The target is a DUF3037 domain-containing protein from an unclassified Exiguobacterium.

Target sequence: MKEYEHNHYRIIRMRPNAFRAEWVNIGVLMYDKQAGRHTVDMLPIGHPKVESVVLKGMTSEEYHQIKEIVRACFSALDDEQRNPFDENGDVNDFILLLRQFEGSKQIRFSHPSIPRGRLDLKKLQSILMDTYVN

Starting minibinder sequence: MTKKELKKELFSVVSEMLELSEPKHNIKILKTMGTIFILFNSKDPEDQKKGEEMLKALIEELKKMQ

Computed backbone of the complex, before any changes:
Amino acid sequence: MKEYEHNHYRIIRMRPNAFRAEWVNIGVLMYDKQAGRHTVDMLPIGHPKVESVVLKGMTSEEYHQIKEIVRACFSALDDEQRNPFDENGDVNDFILLLRQFEGSKQIRFSHPSIPRGRLDLKKLQSILMDTYVN
Amino acid sequence: MTKKELKKELFSVVSEMLELSEPKHNIKILKTMGTIFILFNSKDPEDQKKGEEMLKALIEELKKMQ
């Protein structure tokens, strides 16, 4: 599937403790086709799930750094306006970025989901956070 | 090297470092990776040059891990 042909979202999951197979939904990565941009929403410091689950396996500074670097990388990717599927046979930057974060074994992204209907994507982002993450 | 080639080399180096590294260092590795990636995606040619210098240093760091 061509990643940039449709609006899509992925759930961002974290494993705070490298030695336990306990993945928690912590955010949403959304691609807005009309805007040609990603948005990253991740639970803030102070949220009960972050305080009681995430910060048992990492420091608040470490969690802050992960949030900031994820946001910054996808923002930088969007500024390049790249085709995610290079017909010359190479894996695009978007896929490579996901692979690198997943290589840490503490961050994971769900398979992409294509939202149904004409729902405003800002409202969809909020609903997805409420449904899957909060 | 082209931007595309530099990004592929960055991701190759980072992938190897994440395989060799203790989990406690992975956030720092990802932060360094992200910093270089942002520099390579910048429109400022001085940023691309800085990113190349940082990647070269990262490659030397990987060699020490092996």
């Amino acid at each position: 599937m061509k990643e940039y042909e449709h609006n899509h979202y992925r759930i961002i999951r974290m494993r705070p403790n490298a030695f336990r197979a306990e993945w928690v939904n912590i955010g949403v990565l959304m691609y807005d086709k009309q805007a040609g941009r990603h948005t990253v929403d991740m639970l803030p410091i102070g949220h009960p799930k972050v305080e009681s689950v995430v910060l048992k396996g990492m420091t608040s500074e470490e969690y802050h750094q992960i949030k900031e670097i994820v946001r910054a990388c996808f923002s930088a990717l969007d500024d390049e306006q790249r085709n995610p599927f290079d017909e010359n046979g190479d894996v695009n930057d978007f896929i490579l970025l996901l692979r690198q974060f997943e290589g840490s074994k503490q961050i994971r992204f769900s398979h992409p989901s294509i939202p149904r209907g004409r729902l405003d994507l800002k409202k969809l982002q909020s609903i997805l956070m409420d449904t899957y993450v909060n | 090297m082209t931007k595309k080639e530099l990004k592929k080399e960055l991701f190759s180096v980072v992938s190897e470092m994440l395989e060799l590294s203790e989990p406690k260092h992975n956030i720092k590795i990802l932060k360094t990776m992200g910093t270089i990636f942002i520099l390579f995606n910048s429109k400022d040619p001085e940023d691309q040059k800085k990113g190349e210098e940082m990647l070269k240093a990262l490659i030397e760091e990987l060699k020490k891990m092996q």

All structures and effects on binding are computed predictions, presumably reasonable but never measured.

The first mutant, Phe11→Met/Leu30→Phe, ranks far lower than the starting design, which remains the incumbent. In the binder's first helix, Met11 keeps target Leu96 and Gln100 but loses Leu97. In its second helix, Phe30 adds target Ile69 and Gln100, while binder Leu18 leaves target Gly103 and Ser104. The larger ring may displace its neighbours, but the two mutations cannot be judged separately.

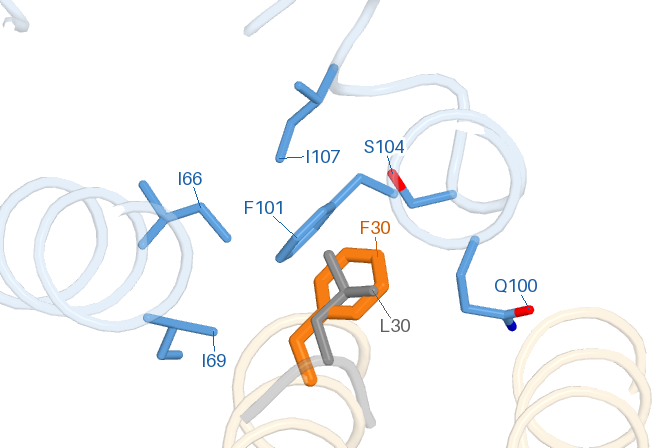
Leu30→Phe is shown near target Ile69, Gln100, Phe101 and Ser104, with the old side chain gray, the new one orange and target residues blue. The close-ups each come from a single predicted structure, whose polar contacts are dashed; a bond that most other predictions lack is treated as absent in the text.

Lys4→Asn/Lys7→Phe is predicted to destabilize the complex greatly. Early in the first helix, Lys4 forms salt bridges with target Asp86 and Asp90, and Lys7 with Asp93. Their replacements touch target Pro84, Phe85 and Glu87 instead, which apparently cannot make up for the lost charge pairing with this acidic patch.

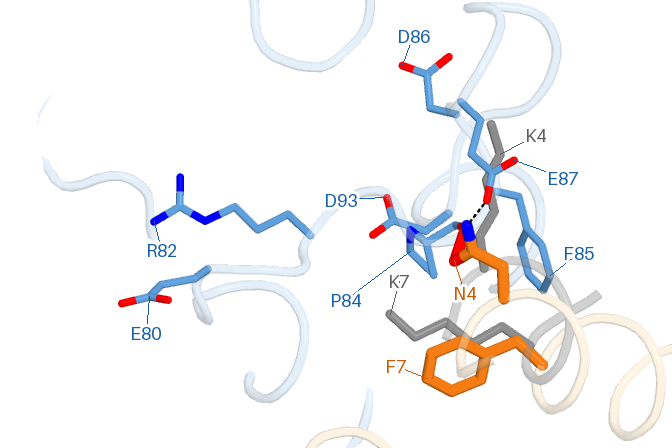
Lys4→Asn/Lys7→Phe is shown with target Pro84, Phe85, Asp86, Glu87 and Asp93.

With Phe37→Leu, predicted affinity is far lower. From the second helix, the phenyl ring spans target Cys73, Leu77, Asp93 and Leu97, whereas leucine only grazes Cys73 and Leu97. Both side chains are hydrophobic, so shape and reach probably matter here.

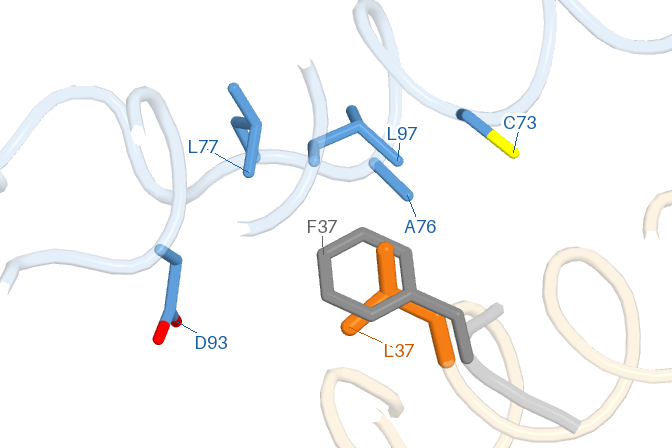
Phe37→Leu is shown among target Cys73, Leu77, Asp93 and Leu97.

Asn41→Phe is inferior by the score. Late in the second helix, the ring retains asparagine's contacts with target Ala76 and Glu80 and adds Leu77. The contacts do not explain the decline, although a bulky nonpolar group may sit poorly beside the charged glutamate.

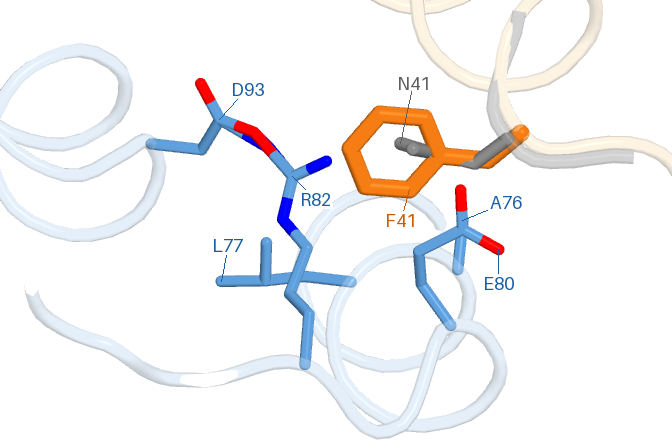
Asn41→Phe is shown beside target Ala76, Leu77 and Glu80.

The Phe11→Leu/Gly34→Ile mutant is predicted to bind much worse. Leu11 falls short of target Leu97. Where glycine made little contact, Ile34 rests against target Ala72 and Cys73, which lose their contacts with binder Ile38 and Phe37, respectively. Crowding along the second helix is plausible, though either mutation could be responsible.

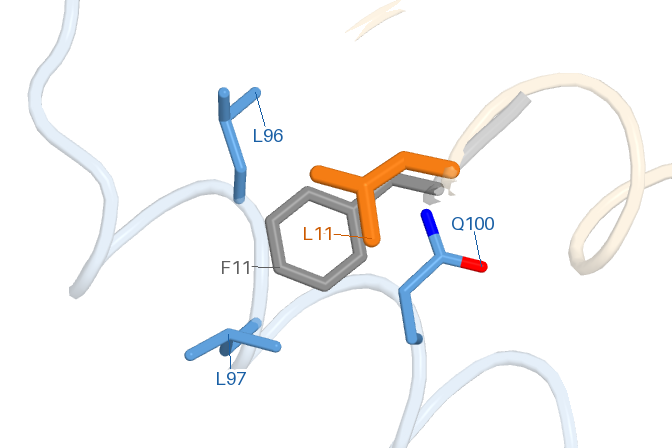
Phe11→Leu is shown with target Leu96, Leu97 and Gln100.

Leu18→Thr/Glu19→Ile ranks far lower than the incumbent. Late in the first helix, Leu18 covers target Gly103 and Ser104, but Thr18 finds no lasting partner. Ile19 still touches target Lys105 but cannot keep glutamate's salt bridge to it. The binder also shifts on the target, suggesting that one or both original residues help position it.

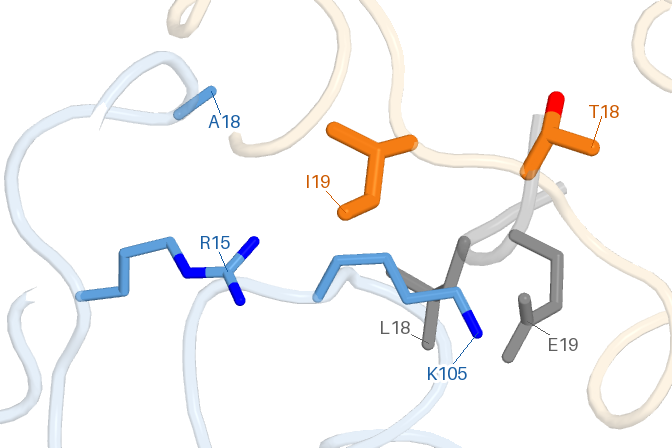
Leu18→Thr/Glu19→Ile is shown near target Arg15, Ala18 and Lys105, with the old binder superimposed on the new pose.

Phe37→Lys is predicted to destabilize the complex severely. The mutant cannot be placed reliably on the target, so its contacts are unknown. A likely cause is the cost of burying a charge where the ring met target Cys73, Leu77 and Leu97.

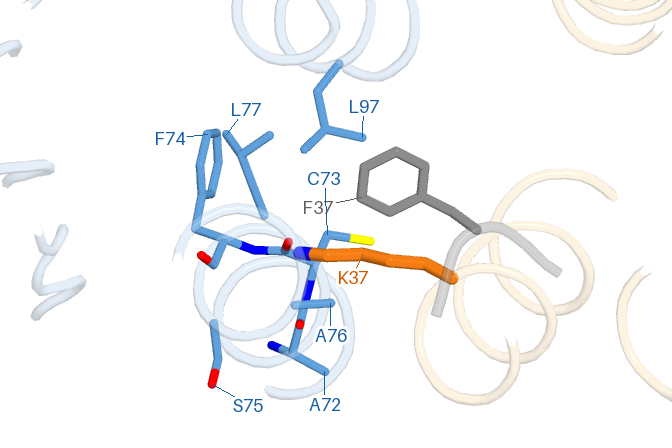
Phe37→Lys is overlaid on the earlier design's pose, near target Cys73, Leu77 and Leu97.

Ile38→Val is predicted to bind better and becomes the incumbent. In the second helix, isoleucine touches target Ala72 and Ala76, while valine, one carbon smaller, keeps only Ala72. No new contact accounts for the gain; a smaller side chain may simply fit more easily against the target helix.

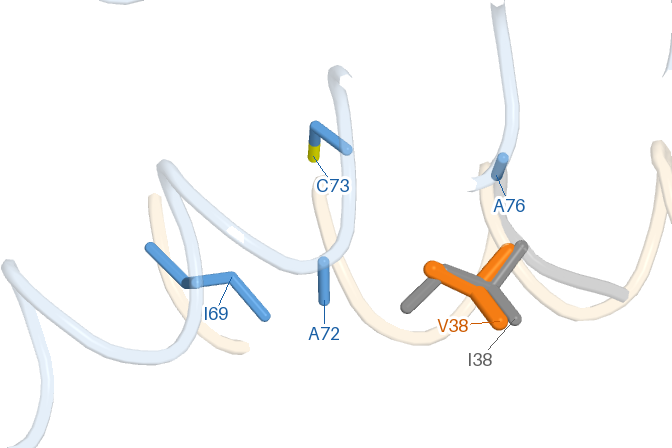
Ile38→Val is shown facing target Ile69, Ala72, Cys73 and Ala76.

Adding Leu18→Phe/Asn41→Ser gives higher predicted affinity, and both mutations are carried forward with Val38. Phe18 lies on target Gly103 and Ser104 as leucine did, and Ser41 keeps target Ala76 while releasing Glu80. A flat ring may suit the exposed backbone around glycine, and serine a tight space, but neither can be credited alone.

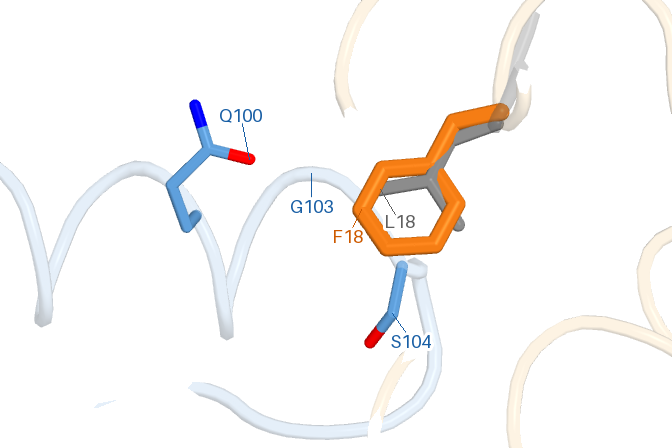
Leu18→Phe is shown over target Gln100, Gly103 and Ser104.

Phe18→Arg ranks about level with the incumbent and is not adopted. Arginine preserves the packing against target Gly103 and Ser104 and adds hydrogen bonds to Gln100 and the Gly103 backbone. These may only repay the cost of taking a flexible, charged side chain out of water.

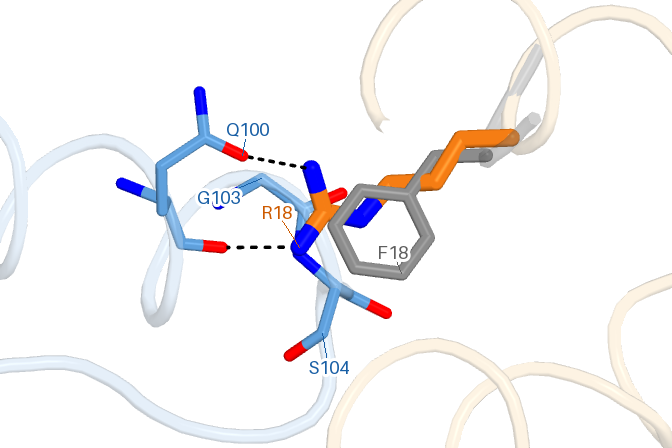
Phe18→Arg is shown with target Gln100, Gly103 and Ser104.

For Phe37→Val, predicted affinity is lower. The short, branched side chain retains target Cys73 but loses Leu77, Asp93 and Leu97, probably leaving the site underfilled. The drop is smaller than for leucine, but the incumbent has since changed, so the two are not directly comparable.

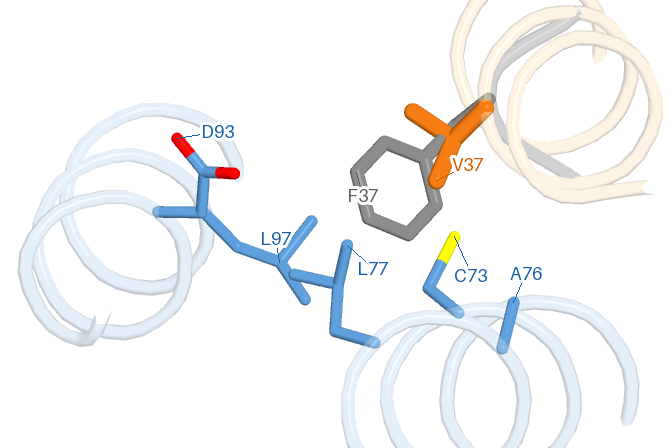
Phe37→Val is shown among target Cys73, Leu77, Asp93 and Leu97.

Phe37→Met leaves predicted binding essentially unchanged, and phenylalanine stays. Methionine gives up target Leu77 and Asp93 yet packs against both Cys73 and Leu97, which neither leucine nor valine manages. This suggests that nonpolar reach across the site matters more than aromaticity.

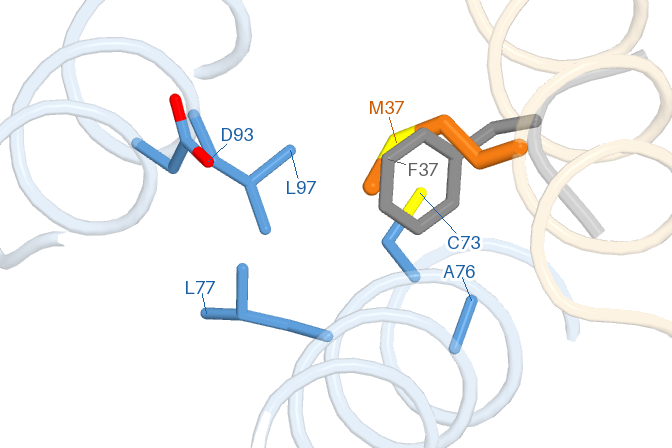
Phe37→Met is shown with target Cys73, Leu77, Asp93 and Leu97.

Phe18→Arg/Ser41→Gly is far inferior by the score. No reliable binding arrangement emerges, so contacts cannot be compared. Because Arg18 alone is tolerated, the loss points to Gly41, by itself or in combination. Glycine removes the side chain that meets target Ala76 and may loosen the end of the binder's second helix.

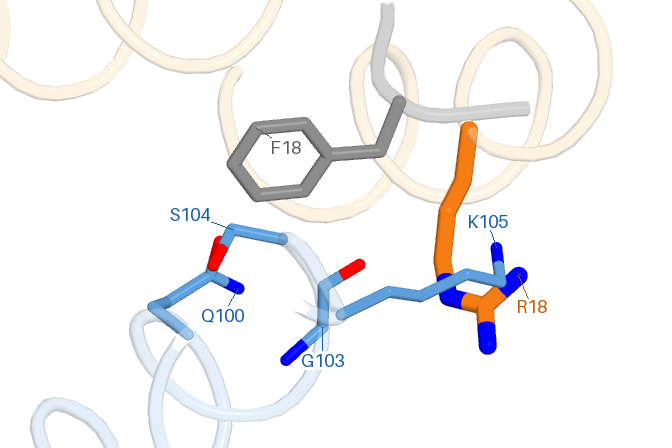
Phe18→Arg is overlaid on the earlier design's pose, near target Gln100, Gly103, Ser104 and Lys105.

Phe11→Leu, now tested alone, is predicted to bind worse. Leucine still touches target Leu96 and Gln100 but loses Leu97 and the backbone hydrogen bond with Gln100. Methionine at this position also misses Leu97, so the ring's value plausibly lies in covering both target leucines.

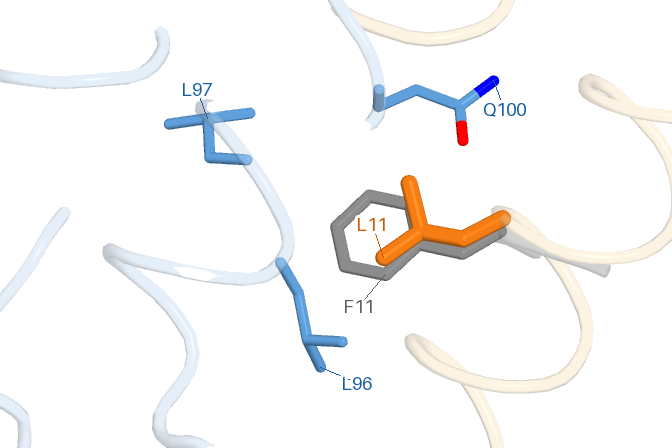
Phe11→Leu is shown beside target Leu96, Leu97 and Gln100.

Val14→Ala makes no appreciable difference to the ranking, and the incumbent stands. Both side chains only brush target Gln100 from the first helix, so this position seems to contribute little to the interface.

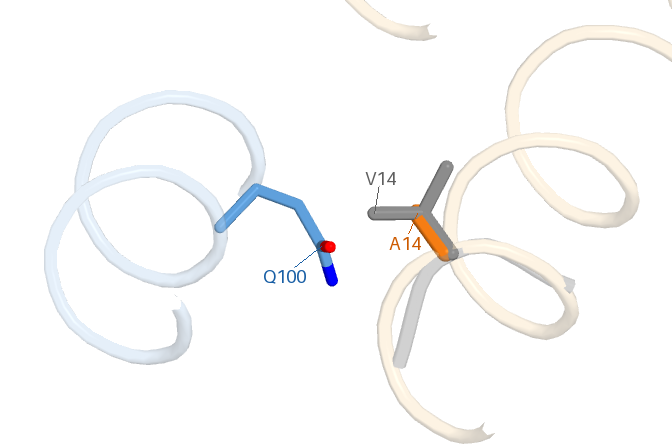
Val14→Ala is shown next to target Gln100.

Gly34→Ser is predicted to stabilize the complex and is kept. Glycine scarcely reaches target Ile69 and Cys73, whereas serine settles against Ile69. Elsewhere, binder Lys4 and Lys7 gain salt bridges with target Asp90 and Glu80, while hydrogen bonds to target Gln100 are lost. Serine may fill a small gap and steady the helix without the crowding suspected for isoleucine.

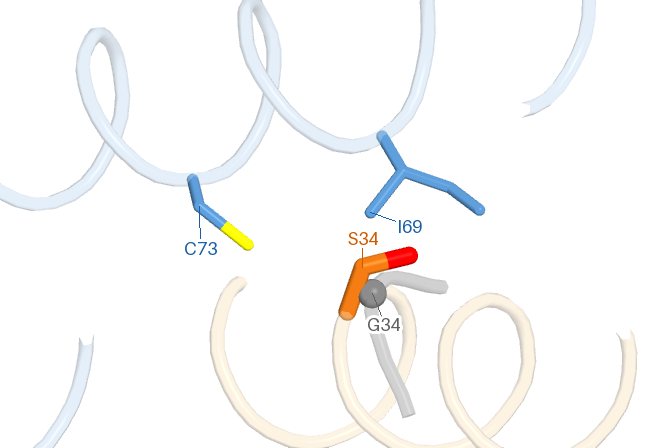
Gly34→Ser is shown facing target Ile69 and Cys73.

The best design overall carries Leu18→Phe/Gly34→Ser/Ile38→Val/Asn41→Ser. It ranks far higher than the starting design, and its interface is predicted with confidence.

Final sequence: MTKKELKKELFSVVSEMFELSEPKHNIKILKTMSTIFVLFSSKDPEDQKKGEEMLKALIEELKKMQ

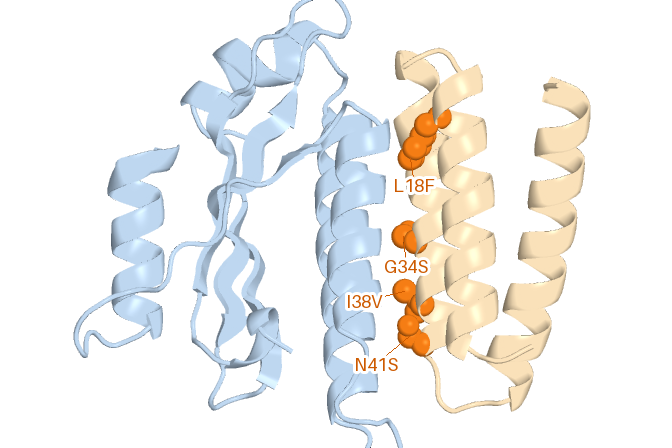
The final complex is shown with the target pale blue, the binder pale orange and the side chains that differ from the start as orange spheres.

Against this target, the predictions favor a binder with large nonpolar anchors: Phe11 over target Leu96, Leu97 and Gln100, and phenylalanine or methionine at position 37, bridging target Cys73 and Leu97. Binder position 18 accepts phenylalanine or arginine across target Gly103 and Ser104, and binder Leu30 is retained against target Phe101. Facing the target helix from Ile69 to Ala76, the preferred binder residues are small: Ser34, Val38 and Ser41, the last adopted only together with Phe18. Binder Lys4 and Lys7 complement the target's acidic Glu80, Asp90 and Asp93.

The predictions disfavor lysine or branched aliphatic residues at binder position 37, leucine at 11, and phenylalanine or probably glycine at 41. Evidence from paired mutations also cautions against adding bulk at 30, placing isoleucine at 34, removing both lysines, or shortening residue 18 while removing the charge at 19. Extra contacts alone do not ensure higher predicted affinity; matching each side chain to the available space appears to matter more.